# Substitutions in a nanobody designed against a bacterial DUF6908 domain-containing protein

The target was a bacterial DUF6908 domain-containing protein, and the sequence used may represent a single domain of it.

Target sequence: MLFLTHLTTLEPALLNRTGTAVKIVNEPYMALTVENIGLGPRGLPALSICHYGEQNGDLMRDPEMCFELEIEGDRLKEAHPYYFRNDYAGFEQNAIDEDTKIICARMIREQRAFSETWSRNLIEQGFLRAHQATKSA

Starting nanobody, numbered sequentially along the chain: QVQLQESGGGLVQPGGSLRLSCIASGRTDSLYYMGWFRQVPGKERTFVSGILWFNGATYYVNSVKGRFTISRDRAKNTVYLQMNSLKPEDTAVYYCAARLIGEPGYYWGQGTQVTVSS

In silico complex, binder last:
Amino acid sequence: MLFLTHLTTLEPALLNRTGTAVKIVNEPYMALTVENIGLGPRGLPALSICHYGEQNGDLMRDPEMCFELEIEGDRLKEAHPYYFRNDYAGFEQNAIDEDTKIICARMIREQRAFSETWSRNLIEQGFLRAHQATKSA
Amino acid sequence: QVQLQESGGGLVQPGGSLRLSCIASGRTDSLYYMGWFRQVPGKERTFVSGILWFNGATYYVNSVKGRFTISRDRAKNTVYLQMNSLKPEDTAVYYCAARLIGEPGYYWGQGTQVTVSS
């Protein structure tokens, strides 16, 4: 996911410090939150990336994806999707079973394809530029 | 930036069937979700069925499960609603709805009338 490669270059703590979070406001689009959530199901560092909506005062993930991070040196080499959630649809998908660690290859392929579309969308909508403008201000 | 065009509404007897179609055009490369809502005069639009575009996962309100089937054709940017075993309480204007990734609102079609009556 090219967006995460660029964002983690700008915010290296996302790669290595649990609880590090970045919120990007980019009107008229939903705000984006990226957070280091510690370790994923296979013991690699993990990120959550989420657009939040609101329904009756409750935050609604729309969507959330989680990625395990393949890191070389101090750079993100690859983000491996393992989780997708949409609270409006009541849909949740774990591509790696948390207990057995069995991997569903079909779910990984589908989540990766969506993440590639989402990454392109975030870049074209100017989320990296919006984040950089906030840092420079 | 997305336009939606419904078709397939009409008048049927109870127990009958109809198939609704909705074609999306414009900025369809960011389609996230398509689905159907319905509205009875004097009430708000209510969710009927939806489909997540990337994996085809489907969702239904309980009152239509087993009777309605949503499907998609990605090549045509089209969603379908097959409505079987129709009841008078299914009478409504049916609206196609779509969402693009990262946008907080829905895009809506013009609506198509479905009337189930003897």
């Amino acid at each position: 996911m090219l967006f995460l490669t660029h964002l983690t270059t700008l915010e290296p703590a996302l790669l290595n410090r649990t609880g590090t979070a970045v919120k990007i406001v980019n009107e008229p689009y939903m705000a984006l939150t990226v957070e280091n959530i510690g370790l994923g199901p296979r013991g690699l560092p993990a990120l959550s990336i989420c657009h939040y909506g609101e329904q009756n005062g409750d935050l609604m993930r729309d969507p959330e994806m989680c990625f395990e991070l393949e890191i070389e040196g101090d750079r993100l080499k690859e983000a491996h999707p393992y989780y997708f959630r949409n609270d409006y649809a009541g849909f949740e998908q774990n591509a790696i079973d948390e207990d057995t660690k069995i991997i569903c290859a079909r779910m990984i392929r589908e989540q990766r394809a969506f993440s590639e579309t989402w990454s392109r969308n975030l870049i074209e909508q100017g989320f990296l530029r919006a984040h950089q403008a906030t840092k420079s201000a | 930036q997305v336009q939606l065009q419904e078709s397939g509404g009409g008048l049927v007897q109870p127990g009958g069937s109809l198939r609704l179609s909705c074609i999306a055009s414009g900025r369809t490369d960011s389609l996230y979700y398509m689905g159907w809502f319905r509205q009875v005069p004097g009430k708000e639009r209510t969710f009927v069925s939806g489909i997540l575009w990337f994996n085809g996962a489907t969702y239904y309100v309980n009152s239509v499960k087993g009777r309605f089937t949503i499907s998609r054709d990605r090549a045509k940017n089209t969603v379908y609603l097959q409505m079987n075993s129709l009841k008078p309480e299914d009478t409504a204007v049916y609206y196609c709805a779509a969402r693009l990734i990262g946008e907080p609102g829905y895009y809506w079609g013009q609506g198509t009338q479905v009337t189930v009556s003897s």

All structures and effects on binding described here were computed, and however credible they seem, none was measured.

1. The first round made the substitution A57G in CDR2, and the variant ranked worse than the parent sequence. The methyl group of A57 had rested against the ring of target F91, whereas glycine, which has no side chain, only grazed it. The cost probably came from losing this small hydrophobic contact, although the added flexibility of a glycine backbone may have contributed. The substitution was discarded.

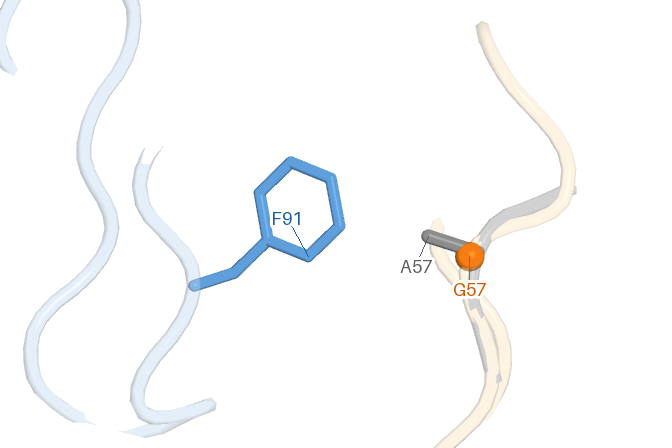
A57G beside target F91, with the old side chain in gray, the new one in orange and the target's residues in blue. Throughout, dashed lines are the polar contacts of just the one model drawn; the description keeps to bonds found in a majority of the models.

2. R99Y, in CDR3, was predicted to be severely damaging. In the parent sequence, R99 formed a salt bridge with target D62; with tyrosine in its place, the nanobody could not be positioned reliably on the target. A neutral, rigid ring cannot reproduce the charge pairing of arginine with aspartate, which suggested that this salt bridge helped to anchor the complex. Arginine was retained.

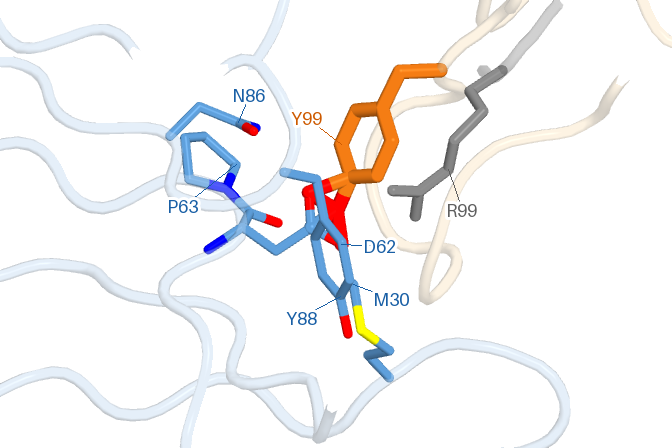
R99Y with target M30, D62, P63, N86 and Y88.

3. With F54Y in CDR2, the nanobody was expected to be a weaker binder. F54 lay against target F84, E110 and F114, and tyrosine preserved these contacts while adding a hydrogen bond to target Q93. The extra bond therefore brought no net benefit. One possible explanation was that drawing a hydroxyl group out of water into this largely aromatic site cost more than the bond returned. Phenylalanine remained in place.

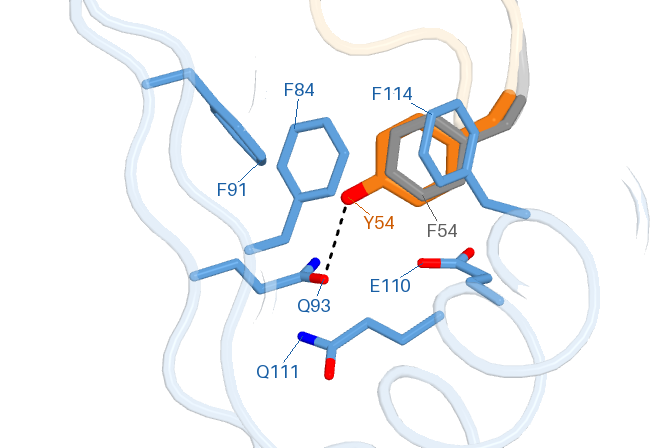
F54Y among target F84, F91, Q93, E110, Q111 and F114.

4. The pair F54V/I101W, spanning CDR2 and CDR3, was expected to reduce affinity sharply. Valine at 54 gave up target F84 and E110, keeping F114 and reaching T117. Tryptophan at 101 retained the contacts of isoleucine with target F114 and W118, and its backbone hydrogen bond to Q125, while extending to T117 and N121. The whole nanobody also shifted. Its F47 met target A89, and its L52 met target F84 and F114, but the hydrogen bond from binder S30 to target N121 was lost, as were the contacts of binder A57 with target F91 and binder Y59 with target A89. Shrinking one hydrophobic side chain while enlarging another apparently disturbed the fit, though the round could not apportion the effect. Neither substitution was kept.

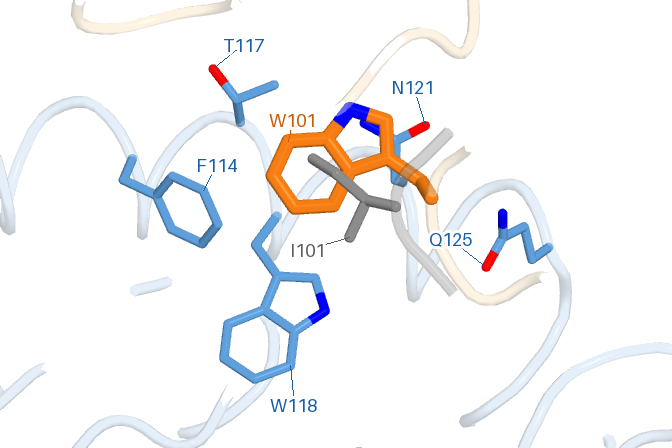
I101W with target F114, T117, W118, N121 and Q125.

5. L52H/Y59R, both in CDR2, left the nanobody far less likely to bind, by the model. In the parent sequence, L52 touched target F91, and Y59 covered target A89 and F91. The variant yielded no dependable binding arrangement, so its new contacts could not be assessed. Placing a polar and a charged side chain against this nonpolar patch was a plausible cause, but either substitution might have been responsible, and both were dropped.

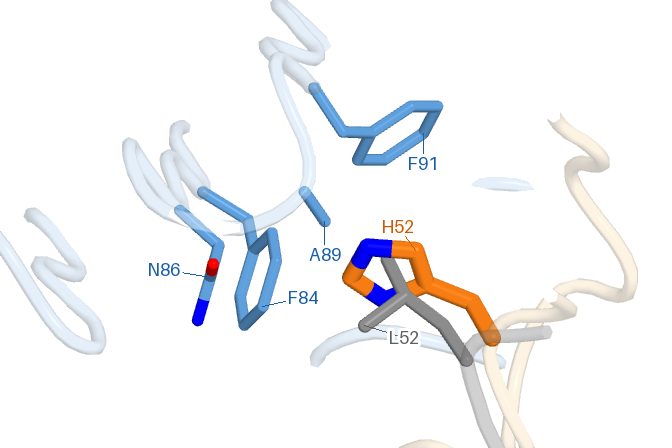
L52H near target F84, N86, A89 and F91.

6. Another CDR2 pair, L52Y/A57G, ranked far worse than the parent sequence. Both original residues had leaned on target F91, and after their replacement the position of the nanobody was uncertain. Because A57G alone had carried a smaller penalty in round 1, tyrosine at 52 probably added to the damage, perhaps because its long, rigid ring could not occupy the space suited to leucine. The pair was rejected.

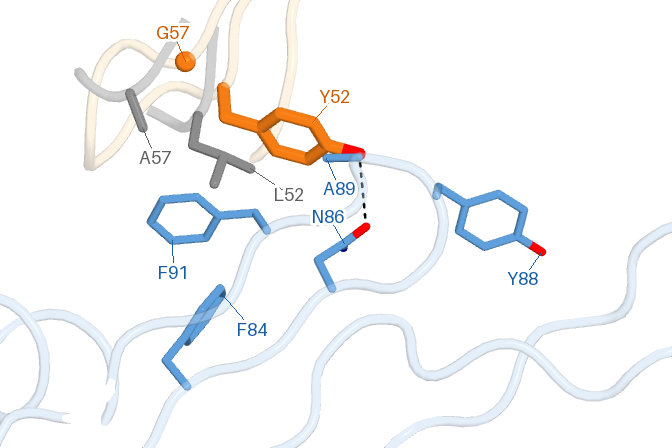
L52Y and A57G with target F84, N86, Y88, A89 and F91.

7. The CDR3 substitution P104G was expected to reduce affinity. The ring of P104 had lain against target M30, with which glycine made only marginal contact. Proline also restricts the backbone, and a looser loop may have been less well prepared for the nearby main-chain hydrogen bond between binder G102 and target M30. The effects of lost contact and lost rigidity could not be separated, and proline was kept.

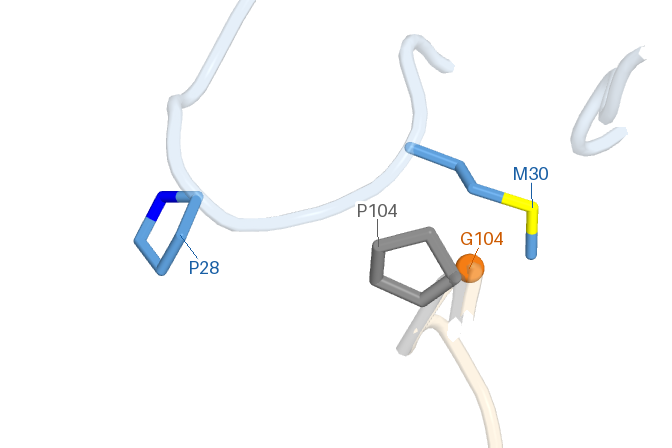
P104G beside target P28 and M30.

8. After N55D in CDR2, the nanobody was expected to be a much weaker binder. The neutral amide of N55 had sat against target E110, whereas the aspartate variant could not be modelled on the target with any certainty. Asparagine and aspartate are almost identical in size, so repulsion between the new carboxylate and that of E110 was the most likely explanation. The parent sequence was unchanged.

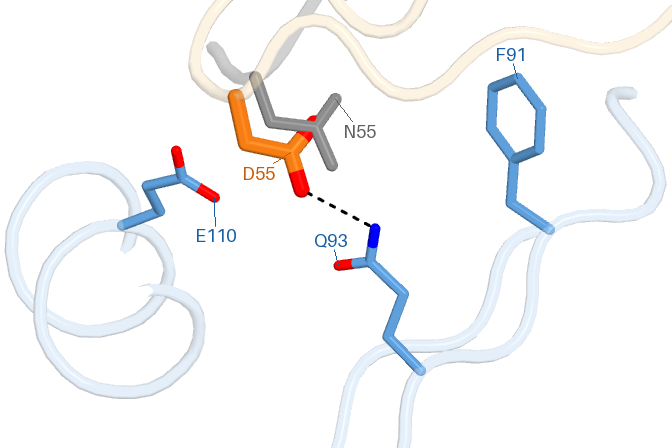
N55D near target F91, Q93 and E110.

9. A57S/Y59H in CDR2 was predicted to be tolerated, ranking about level with the parent sequence. Serine maintained the contact of A57 with target F91. Histidine at 59 lost F91 and only brushed target A89, while new contacts appeared between binder Y33 and target A89 and between binder R99 and target Y88. These may have compensated for the smaller ring. Comparison with round 1 suggested that a small side chain at 57, even a polar one, served better than none. Offering no gain, the pair was not carried forward.

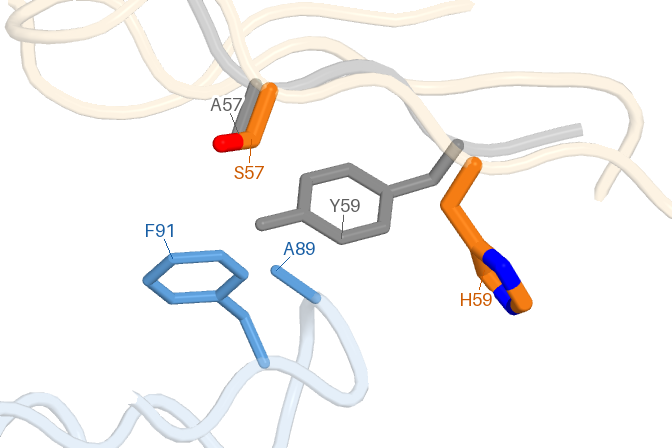
Y59H and A57S with target A89 and F91.

10. I101F, in CDR3, ranked far worse. Like isoleucine, phenylalanine contacted target F114 and W118 and kept the backbone hydrogen bond to Q125, and it also reached T117 and N121. Elsewhere, binder R99 gained contact with target Y88, while binder Y32 lost contact with target P63. These changes did not readily explain so large a penalty. Together with the tryptophan of round 4, however, the result suggested that a bulky ring fitted poorly against this target helix even when it touched more residues. Isoleucine was retained.

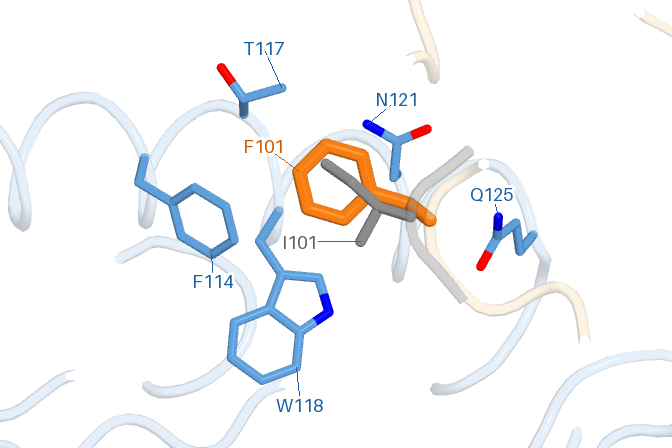
I101F with target F114, T117, W118, N121 and Q125.

11. T58A/G105W, in CDR2 and CDR3 respectively, was expected to enhance affinity. Neither original residue had made a persistent contact with the target, and alanine at 58 made none either. Tryptophan at 105 settled against target P28 and Y29, and binder L52 gained contact with target N86. A broad indole ring is well suited to proline and tyrosine surfaces, making W105 a plausible source of the gain, but neither substitution was tested alone and an indirect effect of A58 remained possible. Both were carried forward in the new parent sequence.

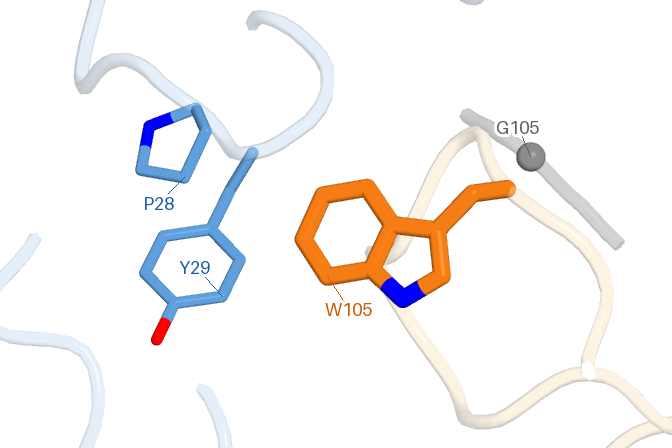
G105W beside target P28 and Y29.

12. The CDR1 substitution Y33I was predicted to be advantageous. Y33 had no consistent contact with the target, and isoleucine only lightly touched target D62 and N86. Binder Y59 now reached target Y88, while binder L52 lost its contact with target N86. The direct contacts were too slight to account for the improvement; the smaller side chain may instead have allowed its neighbours to settle more favorably. This variant became the parent sequence.

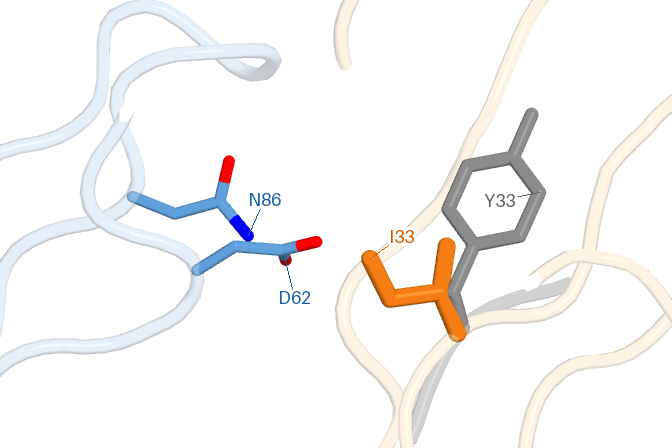
Y33I near target D62 and N86.

13. Y59W in CDR2 left the predicted affinity essentially unchanged. Tryptophan lay against target Y88 and A89, as tyrosine had, and added a hydrogen bond to the backbone of Y88. As in round 3, an additional hydrogen bond did not improve the design, here possibly because it merely replaced bonds to water. The site appeared to accept a larger ring without rewarding it, and tyrosine was kept.

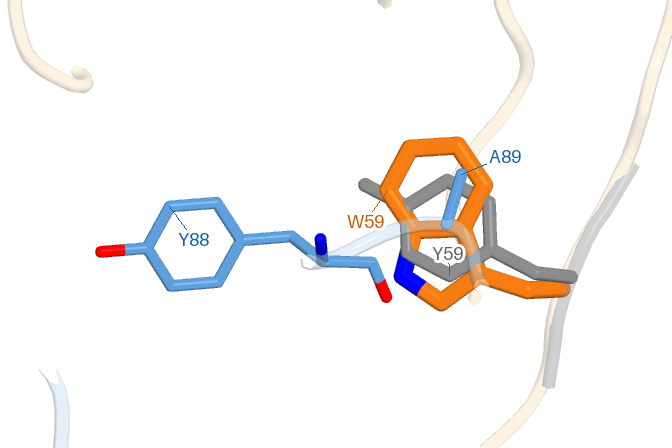
Y59W with target Y88 and A89.

14. With E103F in CDR3, the nanobody was about as likely to bind as the parent sequence, by the model. Both glutamate and phenylalanine rested against target Y29. In the variant, binder P104 contacted target M30 and binder W105 contacted target P28, whereas binder L52 lost contact with target F84. Since such different side chains performed alike, the position seemed to require neither a negative charge nor an aromatic ring. The substitution was not adopted.

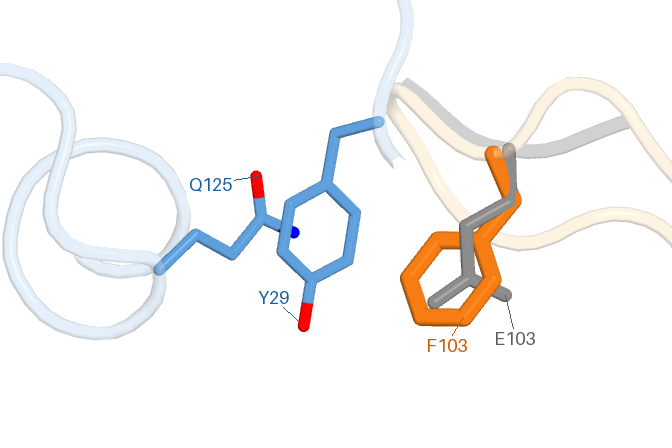
E103F with target Y29 and Q125.

15. Y59E/R99N, spanning CDR2 and CDR3, was predicted to be highly damaging. Glutamate at 59 kept contact with target A89 but lost Y88. Asparagine at 99, shorter than arginine and uncharged, gave up the salt bridge to target D62 and formed no lasting contact in its place. Contacts gained by binder W105 with target P28 and Y29 did not offset these losses. In light of round 2, removal of R99 could have been sufficient, although a cost from the charge at 59 could not be excluded. Both substitutions were discarded.

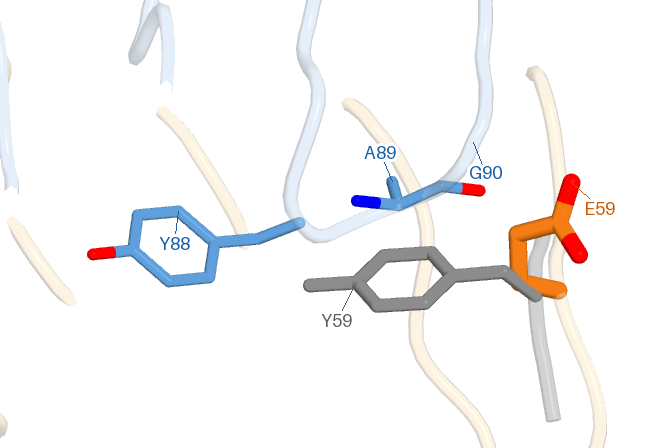
Y59E beside target Y88, A89 and G90.

16. D29R, in CDR1, ranked about the same as the parent sequence. Binder D29 had formed both a salt bridge and a backbone hydrogen bond with target R120, whereas arginine brought a second positive charge close to that residue. The contacts alone would have suggested a penalty. Its absence might reflect exposure to water, which screens charges and leaves long side chains room to move apart. Aspartate was retained.

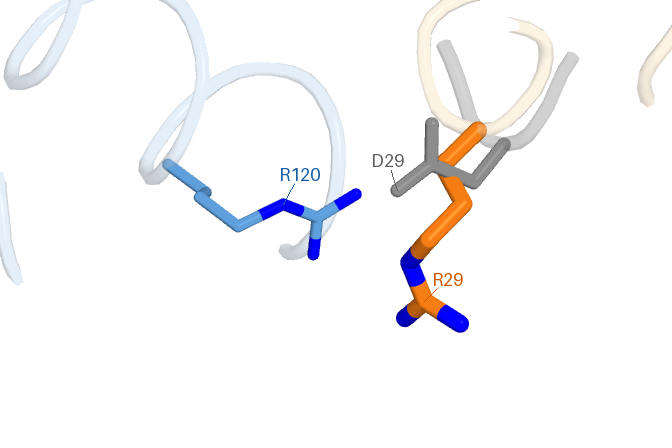
D29R next to target R120.

17. D29P/Y59F, in CDR1 and CDR2, was predicted to be tolerated, with no appreciable change in rank. Proline at 29 lost the interactions with target R120 and only skimmed target T117. Phenylalanine at 59 preserved the contacts of tyrosine with target Y88 and A89. Unless the two effects cancelled, neither the pairing with R120 nor the tyrosine hydroxyl contributed much, in agreement with rounds 16 and 13. The parent sequence was left as it stood.

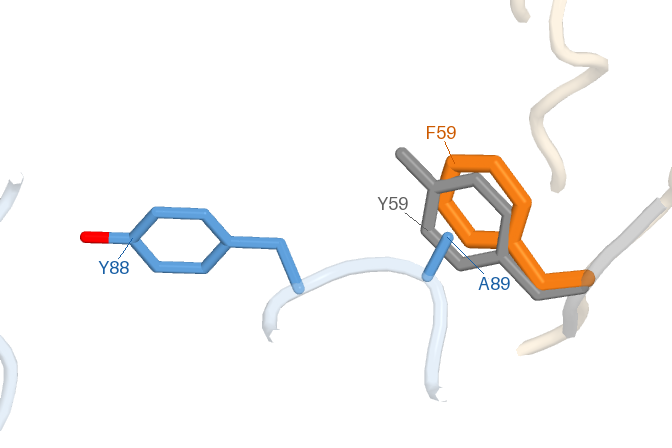
Y59F with target Y88 and A89.

The best design overall was that of round 12, which differed from the start by Y33I/T58A/G105W. It ranked far better than the starting nanobody, and its interface was modelled with confidence.

Final sequence: QVQLQESGGGLVQPGGSLRLSCIASGRTDSLYIMGWFRQVPGKERTFVSGILWFNGAAYYVNSVKGRFTISRDRAKNTVYLQMNSLKPEDTAVYYCAARLIGEPWYYWGQGTQVTVSS

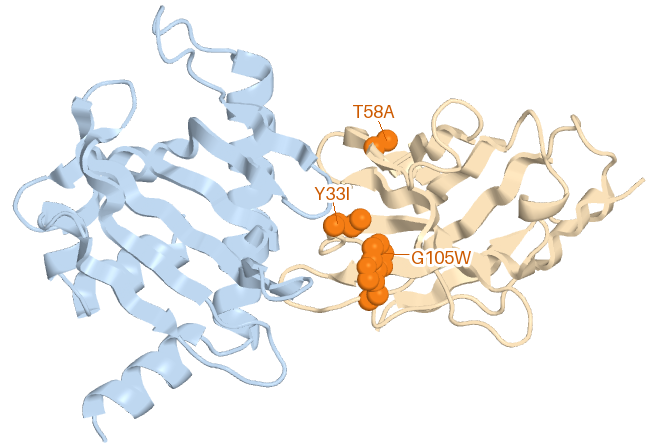
The final complex, with the target in pale blue, the nanobody in pale orange and the side chains that differ from the start as orange spheres.

Taken together, the predictions favored a nanobody that satisfied target D62 while covering the aromatic surface formed by target F84, F91, F114 and W118. On the binder, this meant arginine at 99 for the salt bridge, phenylalanine at 54 against target F84, E110 and F114, and a branched aliphatic residue, isoleucine, at 101 against target F114, T117 and W118. Leucine at 52 and a small side chain at 57 suited target F91, and proline was preferred to glycine at 104. Several further interactions were present in the final model but never tested directly: binder Y32 hydrogen-bonded to target D62 and N86, binder S30 to target N121, and the backbone of binder G102 to that of target M30, while binder R27 formed a salt bridge with target E124.

The predictions also favored isoleucine over tyrosine at binder position 33, and A58 together with W105, although none of these held a steady target contact in the final model. Position 59 accepted several aromatic rings, and positions 29 and 103 were permissive. The changes to avoid, by the model, were loss of R99, a negative charge at 55 beside target E110, a bulky ring at 101, a hydroxyl on the ring at 54 and glycine at 57 or 104. Polar rings at 52 and charged residues at 59 were also suspect, but were seen only in pairs of substitutions.